Nanobody side chains against an alpha galactosidase A beta-sandwich domain

The target is the alpha galactosidase A C-terminal beta-sandwich domain-containing protein from Pancrustacea.

Target sequence: MDNTCMYSSNLCLRLIIGNFGLSYEQCKTQMAIWAILAAPLLMSVDLRTIKPEYKAILQNRKIIAVDQDPLGIQGRRIYKHKGIEIWSRPITPLFQNYFSYAIAFVNRRTDGTPSDVAVTLKELGLTSPTGYRVEDLYEDVDYGVLSPQTKIKVKVNPSGVVILRADVQPDFPRRVPYYTTPKTVFNPLHQVFRIRNNNGFSTR

Starting nanobody, numbered sequentially along the chain: DVQLQASGGGSVQAGGSLRLSCVASQNIAGINEVGWYRQVPGSQRERVALIAGLIILYAGSVEGRFTISRDNAKNSIYLQMNNLKPEDSAVYYCRAKDDNDYWGQGTQVTVSS

Here is the predicted structure of the unmutated complex.
């Protein structure tokens, strides 16, 4: 708990879903950002009295899986401009030297119309030529396998968030050569840290 | 049951425009996933454009030229196709998906040089 606070001053914030006047969108955003930051999910709300829709945010297993990803690598904000933020966290699974990612699009404006954020997967740092299976973790939409060149237009409500999981894919399904034994001699921790340190992102 | 009727196809010269329409037999406002797909004989059907949840996406070959939209008041899904190329020639199908998967019957688009 306290070690997380030593690494980021914002990681000591508690989840306050359902009790303190946060809107539904603000609660979704808080949960998503804590998952990106690998922060402990500490509740300051009475689960017996919380509204079902807010309880569903706290119990979202897909977002909890991002928070508890076994790599333990903390995410970071990779873009901020005029109230729009993009956050990125390397997660499992890995393929060759490529991470999977959780990506959150955050709209910090509290009013107005939804903002459209247009970006390619490559601009987010998702560069594996085998592509990524992309899923919206709140809306439960599976977009299938997208290439790094794919441009997505993400609609983000005021005070709201869109959080995606982009799982790096192996090669497309095709015949595995008969009589070959896969040899997987990797040092994932060494490869993971080196890739993380070299991850560049062009501005949107 | 939702039935989809696709229309708006036809023949056009390269550089031209077409607007495809897909009218649903009942209210589709609650259907989270709508899209346009196309198929050339001898190939698999490919996704051209999708509105699903909070994301719109396009195939790379049509990005910047095609625009998907929906009008829930008219129970309709549209595909505006600009700057058409001969390789855009195909049968275009609309799709609406929730727990069930609904497809239109298709409309032919032919782009000549």
């Amino acid at each position: 708990m306290d070690n997380t606070c030593m690494y980021s001053s914002n990681l000591c914030l508690r989840l306050i879903i359902g009790n303190f006047g946060l809107s539904y969108e603000q609660c979704k955003t808080q949960m998503a950002i804590w998952a990106i930051l690998a922060a402990p999910l500490l509740m300051s709300v009475d689960l017996r009295t919380i509204k079902p829709e807010y309880k569903a945010i706290l119990q979202n297993r897909k977002i909890i899986a991002v928070d508890q990803d076994p790599l333990g690598i903390q995410g970071r904000r990779i873009y901020k401009h005029k109230g729009i933020e993009i956050w990125s966290r390397p997660i499992t699974p890995l393929f060759q030297n490529y991470f999977s990612y959780a990506i959150a699009f955050v709209n910090r404006r509290t009013d107005g119309t939804p903002s459209d954020v247009a970006v390619t997967l490559k601009e987010l740092g998702l560069t594996s030529p085998t592509g990524y299976r992309v899923e919206d973790l709140y809306e439960d939409v599976d977009y299938g396998v997208l290439s790094p060149q794919t441009k997505i237009k993400v609609k983000v409500n005021p005070s709201g968030v869109v959080i995606l999981r982009a799982d790096v894919q192996p090669d497309f399904p095709r015949r595995v050569p008969y009589y070959t034994t896969p040899k997987t001699v990797f040092n994932p921790l060494h490869q993971v840290f080196r890739i993380r340190n070299n991850n560049g992102f062009s501005t949107r | 049951d939702v039935q989809l009727q696709a229309s708006g196809g036809g023949s056009v010269q390269a550089g031209g425009s077409l607007r495809l329409s897909c009218v649903a037999s009942q209210n589709i406002a609650g259907i989270n996933e709508v899209g346009w797909y196309r198929q050339v004989p001898g190939s698999q059907r490919e996704r051209v454009a999708l509105i699903a949840g909070l994301i719109i996406l396009y195939a790379g070959s049509v990005e910047g030229r095609f625009t998907i939209s929906r009008d829930n008041a008219k129970n309709s899904i549209y595909l505006q196709m600009n700057n058409l190329k001969p390789e855009d020639s195909a049968v275009y199908y609309c799709r609406a998906k929730d727990d069930n998967d609904y497809w239109g019957q298709g409309t032919q688009v032919t782009v000549s040089s």

Every structure and outcome here is a computed prediction, not an experimental measurement.

Problem: The first trial makes the swap Ile56→Gln in the nanobody's CDR2 loop. How does it compare with the starting design?

Solution: Computed binding goes up, and this variant becomes the incumbent, the best design so far. Gln56 keeps the backbone-to-backbone hydrogen bond with target Lys153 and also packs against that lysine. A longer, polar side chain probably suits this charged neighbor better.

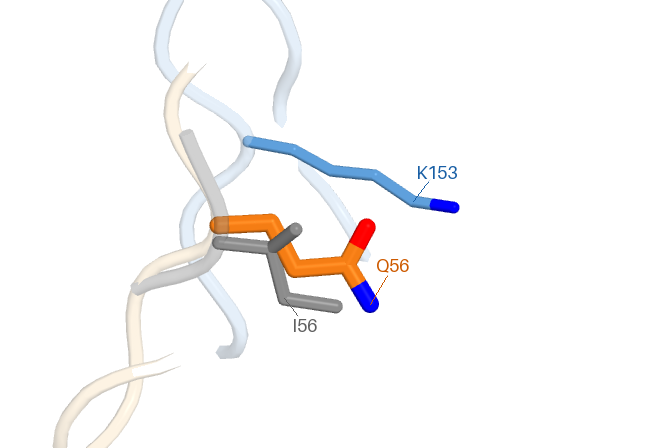
Ile56→Gln beside target Lys153, with the old side chain gray, the new one orange and the target blue. Each close-up shows one of several predicted models, with close polar atoms joined by dashes; a bond that most other predictions lack is treated as absent in the text.

Problem: What happens when the incumbent receives Leu50→Trp and Gly53→Met, both in CDR2?

Solution: The predicted loss is large. Leu50 rested against target Tyr143, while Gly53 only grazed Val141 and Tyr143. With both enlarged, the nanobody has no reliable placement. Crowding is plausible, but either swap could be responsible.

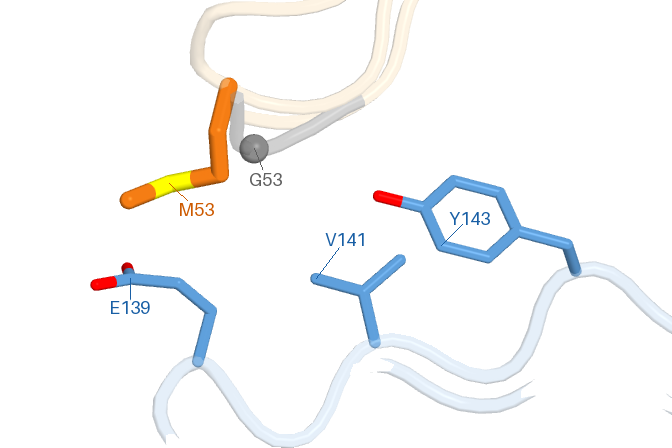
Gly53→Met overlaid on the incumbent's pose, near target Glu139, Val141 and Tyr143.

Problem: How does the nanobody fare with Gly53→Ile alone?

Solution: It is expected to be a much weaker binder. Replacing the glycine that skimmed target Val141 and Tyr143 is enough to leave the binding position uncertain. The loop may have little room here, or may need a backbone shape that glycine adopts most easily.

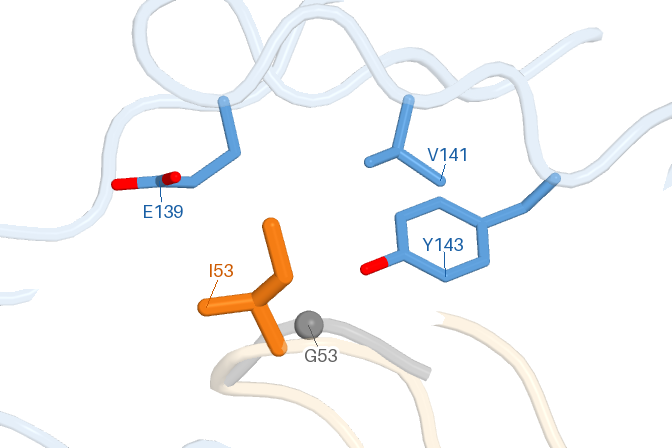
Gly53→Ile near target Glu139, Val141 and Tyr143.

Problem: Further along CDR2, what does Ile55→Val do?

Solution: The modelled interaction gets weaker. Ile55 nestles among target Tyr143, Ile152, Val154 and Leu164, a largely hydrophobic pocket. Valine, one carbon smaller, loses Leu164, and the nanobody shifts. It probably leaves the pocket underfilled.

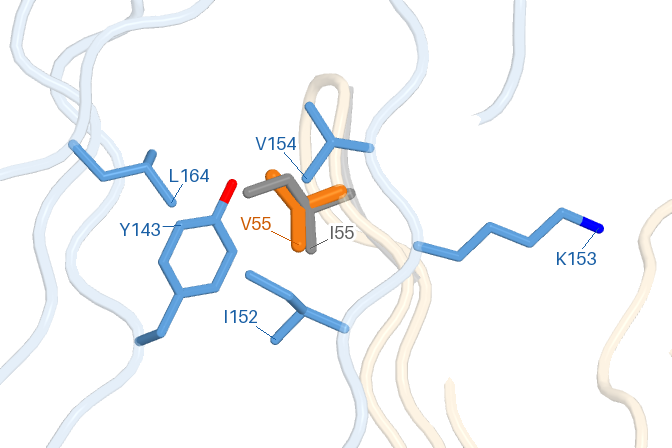
Ile55→Val with target Tyr143, Ile152, Lys153, Val154 and Leu164.

Problem: This trial combines Asn32→Phe in CDR1 with Ile55→Tyr. Which way does the prediction move?

Solution: Computed binding goes down sharply, and no dependable pose emerges. Asn32 only brushed target Val141, whereas Ile55 occupied the pocket. An oversized tyrosine is therefore the likelier cause, although this trial cannot separate the swaps.

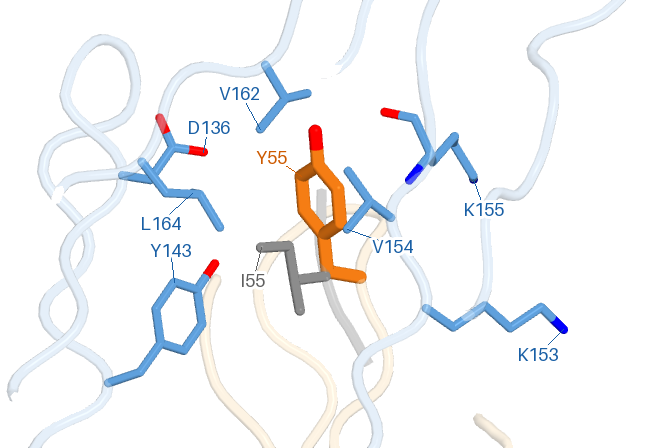
Ile55→Tyr overlaid on the incumbent's pose, near target Tyr143, Val154 and Leu164.

Problem: What follows from Leu54→Asn in CDR2?

Solution: This is a predicted gain, and Asn54 joins Gln56 in the incumbent. It retains the backbone hydrogen bond with target Lys155 and the packing on Val162, but no longer touches Glu139. The pose moves, and nanobody Glu63 loses its salt bridge to target Lys151. These lost contacts do not explain the gain, though a polar residue may sit more comfortably beside Glu139 and Lys155.

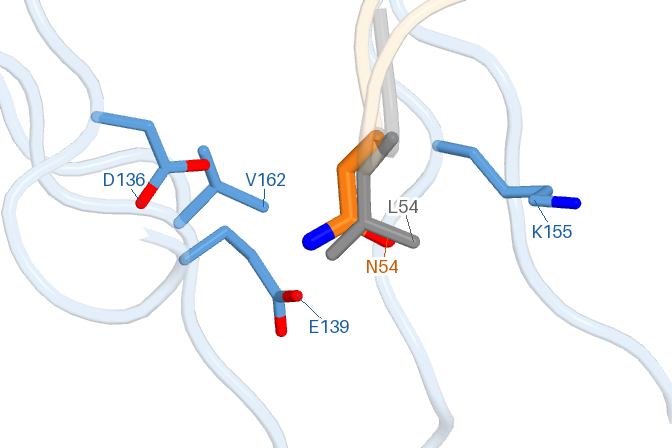
Leu54→Asn with target Asp136, Glu139, Lys155 and Val162.

Problem: How does Ile55→Ala compare with the new incumbent?

Solution: The variant is expected to be a weaker binder. Alanine still touches target Tyr143 and Ile152 but falls short of Val154 and Leu164, and the pose shifts. As with valine, the likely cost is unfilled hydrophobic space.

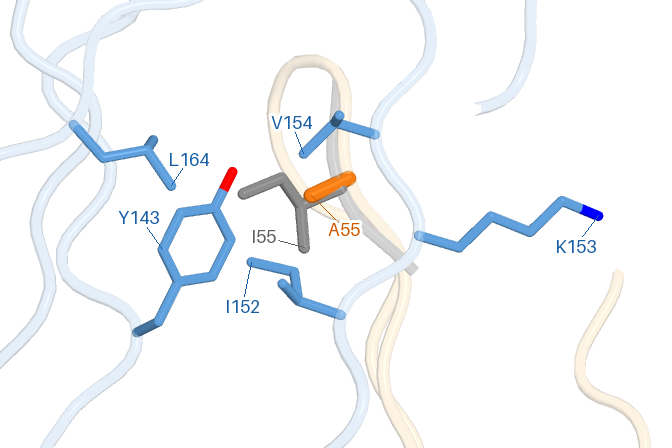
Ile55→Ala with target Tyr143, Ile152, Val154 and Leu164.

Problem: What is the effect of pairing Ala52→Lys with Ile55→Leu in CDR2?

Solution: The modelled interaction gets stronger, and both swaps enter the incumbent. Lys52 keeps alanine's packing and backbone hydrogen bond with target Tyr143, while adding contact with Val141 and a hydrogen bond to the Asp142 backbone. Leu55 touches the same pocket residues as isoleucine.

Elsewhere, nanobody Tyr58 gains a backbone hydrogen bond with target Lys151, while nanobody Arg47 and Leu50 lose their contacts with Tyr143. Neither swap can be credited alone.

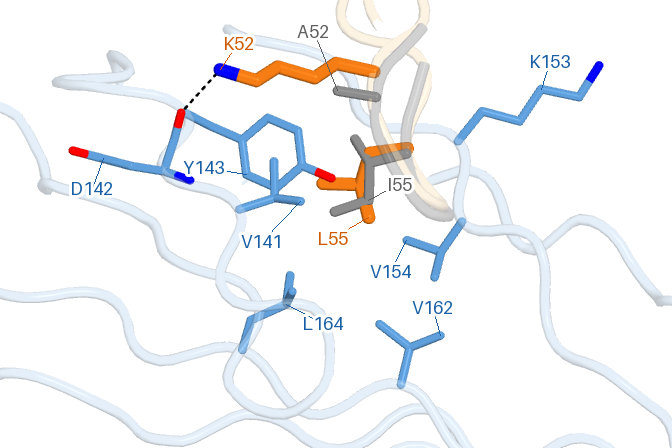
Ala52→Lys and Ile55→Leu with target Val141, Asp142, Tyr143, Val154 and Leu164.

Problem: Starting from that design, what does Lys52→Tyr do?

Solution: It brings a large predicted loss. Lysine lay against target Val141 and Tyr143 and bonded to Asp142, but with tyrosine the nanobody has no well-defined position. A broad, rigid ring may not fit where a slender, flexible chain does.

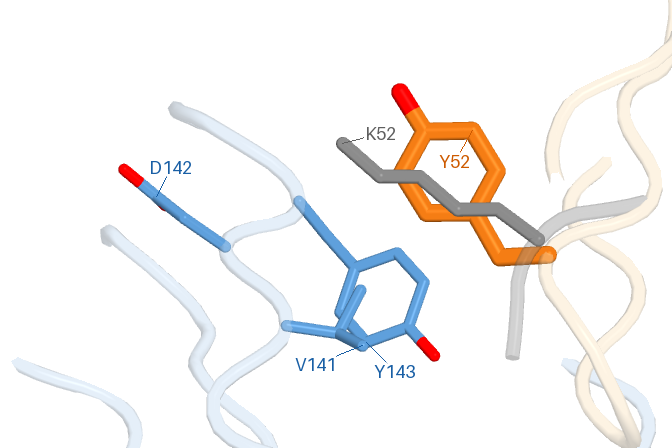
Lys52→Tyr overlaid on the incumbent's pose, near target Val141, Asp142 and Tyr143.

Problem: How do Lys52→Gln and Leu55→Val perform together?

Solution: Computed binding goes down steeply. Gln52 preserves the contacts with target Val141 and Tyr143 but lacks the hydrogen bond to Asp142. Val55 again misses Leu164. Each swap removes a contact, so both may contribute.

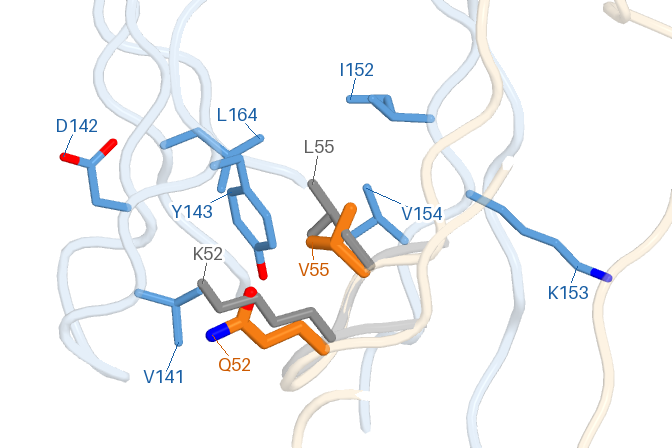
Lys52→Gln and Leu55→Val with target Val141, Asp142, Tyr143, Val154 and Leu164.

Problem: What is the outcome of Leu55→Tyr by itself?

Solution: The modelled interaction gets much weaker. Leucine's fit among target Tyr143, Ile152, Val154 and Leu164 gives way to an uncertain pose. This time tyrosine is the only change, supporting the inference that the pocket cannot accommodate its ring and hydroxyl.

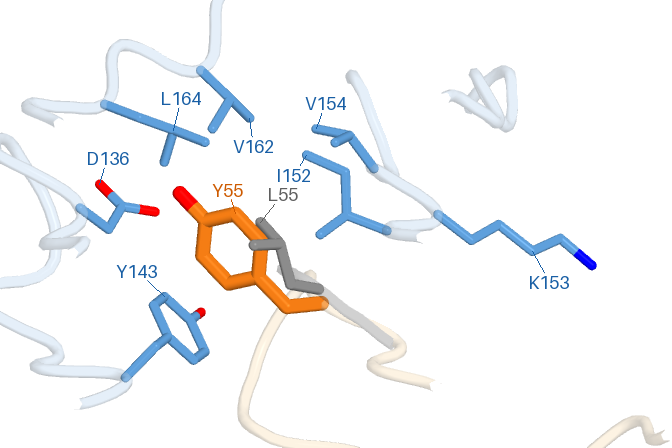
Leu55→Tyr overlaid on the incumbent's pose, near target Tyr143, Ile152, Val154 and Leu164.

Problem: Another trial makes Gly53→Ser and Leu57→Phe in CDR2. What is predicted?

Solution: This variant is expected to be a far weaker binder. Ser53 presses against target Val141, and Phe57 touches Tyr143, Leu146 and Ile152, as leucine does in the incumbent. The pose shifts, restoring nanobody Glu63's salt bridge with target Lys151 but breaking Tyr58's backbone bond to it. Either larger side chain could be displacing the loop, and the salt bridge does not compensate.

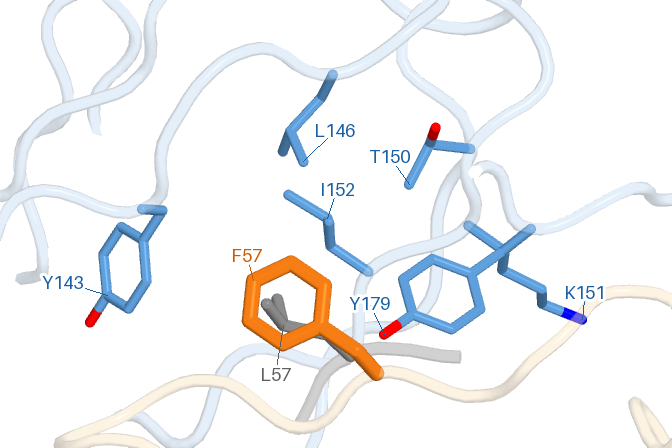
Leu57→Phe with target Tyr143, Leu146, Lys151 and Ile152.

Problem: What results from Asn54→Lys together with Leu57→Ile?

Solution: Computed binding is about unchanged, so the incumbent stays. Lys54 keeps the backbone bond with target Lys155 and the contact with Val162, and also packs against acidic Glu139. Ile57 holds target Tyr143 and Leu146 but loses Ile152. The effects may cancel, or both may be small.

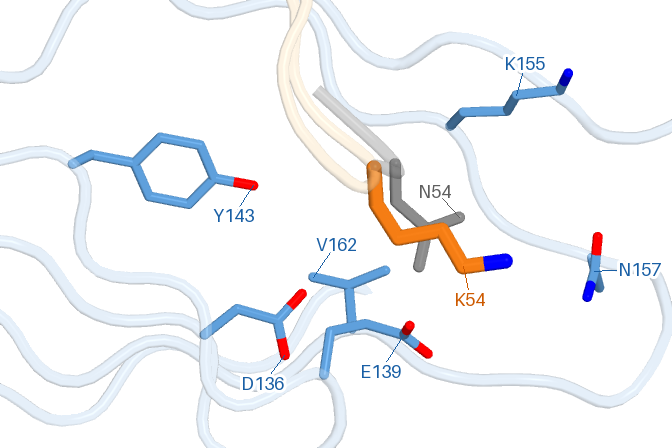
Asn54→Lys with target Asp136, Glu139, Lys155 and Val162.

Problem: And how does Asn54→Ile fare?

Solution: The predicted loss is severe. Asparagine bonded through its backbone to target Lys155 and touched Val162, whereas isoleucine yields no convincing pose. Leucine was accommodated here, so hydrophobicity alone is an unlikely cause. Unlike leucine, asparagine and lysine, isoleucine branches next to the backbone, which may strain the loop.

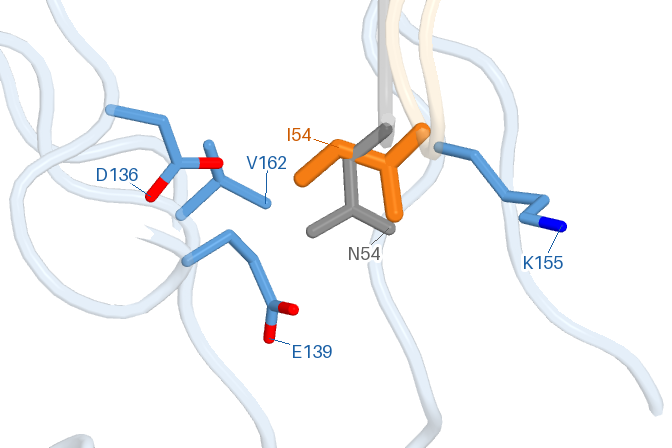
Asn54→Ile overlaid on the incumbent's pose, near target Glu139, Lys155 and Val162.

Problem: What happens with Asn32→Ser in CDR1 and Tyr58→Trp in CDR2?

Solution: Computed binding goes down. Neither asparagine nor serine at nanobody position 32 touches the target consistently. Trp58 keeps the backbone bond with target Lys151 and adds packing on Lys151 and Lys153. The contacts do not account for the loss, which could come from either swap.

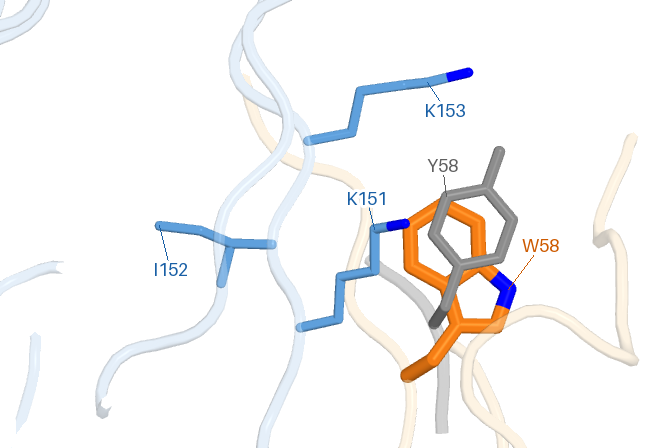
Tyr58→Trp with target Lys151, Ile152 and Lys153.

Problem: How does Lys52→Asn affect the design?

Solution: The modelled interaction gets weaker. Asn52 still packs on target Val141 and Tyr143 and keeps its backbone bond to Tyr143, but the hydrogen bond to Asp142 disappears. Asparagine is probably too short, and it lacks the positive charge that could complement this acidic neighbor.

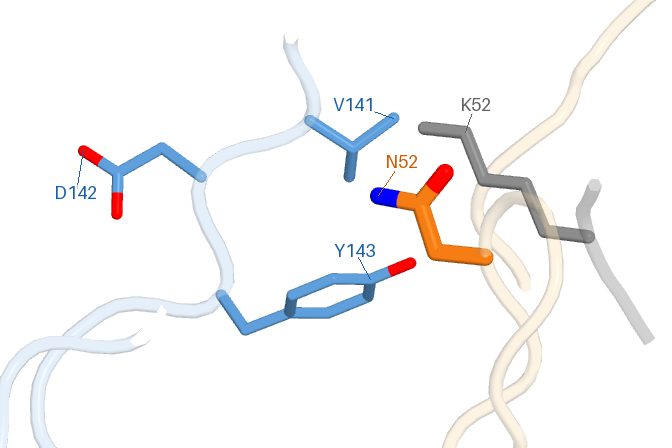
Lys52→Asn with target Val141, Asp142 and Tyr143.

Problem: What does the combination of Leu55→Asp and Gln56→Asn do?

Solution: It is expected to give a much weaker binder. Leu55 filled the pocket and Gln56 lay along target Lys153, but the variant cannot be placed with confidence. Burying aspartate's charge among hydrophobic residues is the likelier problem, though shortening residue 56 may contribute.

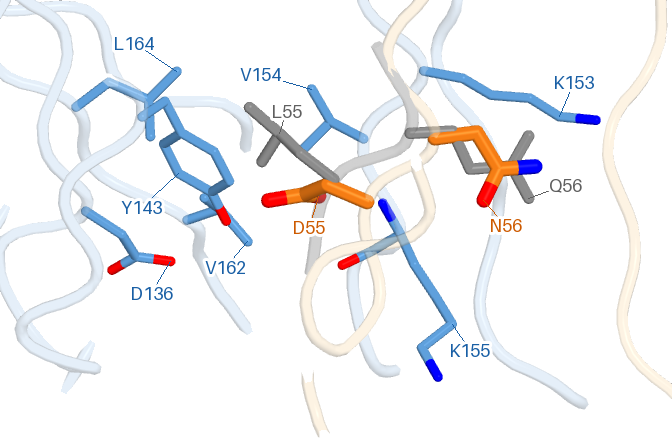
Leu55→Asp and Gln56→Asn overlaid on the incumbent's pose, near target Tyr143, Lys153, Val154 and Leu164.

Problem: What is the effect of Lys52→Gln on its own?

Solution: It is a predicted loss. Like asparagine, glutamine keeps target Val141 and Tyr143 but misses the Asp142 backbone, suggesting that lysine's reach or charge matters. The loss is smaller than when Leu55→Val accompanied it, so valine probably added to that decline.

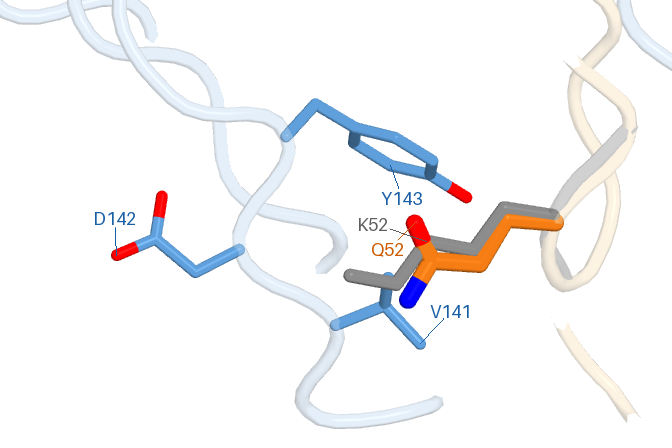
Lys52→Gln with target Val141, Asp142 and Tyr143.

The best design overall carries Ala52→Lys, Leu54→Asn, Ile55→Leu and Ile56→Gln. It is expected to be a far stronger binder than the start, and its interface is predicted with confidence.

Final sequence: DVQLQASGGGSVQAGGSLRLSCVASQNIAGINEVGWYRQVPGSQRERVALIKGNLQLYAGSVEGRFTISRDNAKNSIYLQMNNLKPEDSAVYYCRAKDDNDYWGQGTQVTVSS

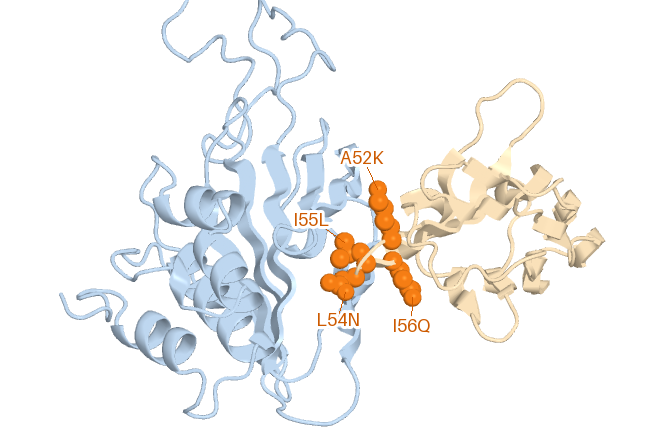
The final complex, with the target pale blue, the nanobody pale orange and the changed side chains as orange spheres.

Against this target, the predictions favor a CDR2 that runs along a target strand, with the backbones of nanobody residues 54, 56 and 58 hydrogen bonding to Lys155, Lys153 and Lys151. Nanobody position 55 needs leucine or isoleucine to fill the pocket of target Tyr143, Ile152, Val154 and Leu164, with Leu57 covering Tyr143, Leu146 and Ile152 alongside. Around this hydrophobic center, the favored nanobody residues are polar: Lys52 reaching the target's Asp142 backbone, Asn54 against Val162 and Gln56 along Lys153. Gly53 and Tyr58 are best retained.

The predictions argue against small, aromatic or acidic residues at nanobody position 55, added bulk at 53, isoleucine at 54, and tyrosine or the amides in place of Lys52. Extra packing or a regained salt bridge does not by itself raise computed binding.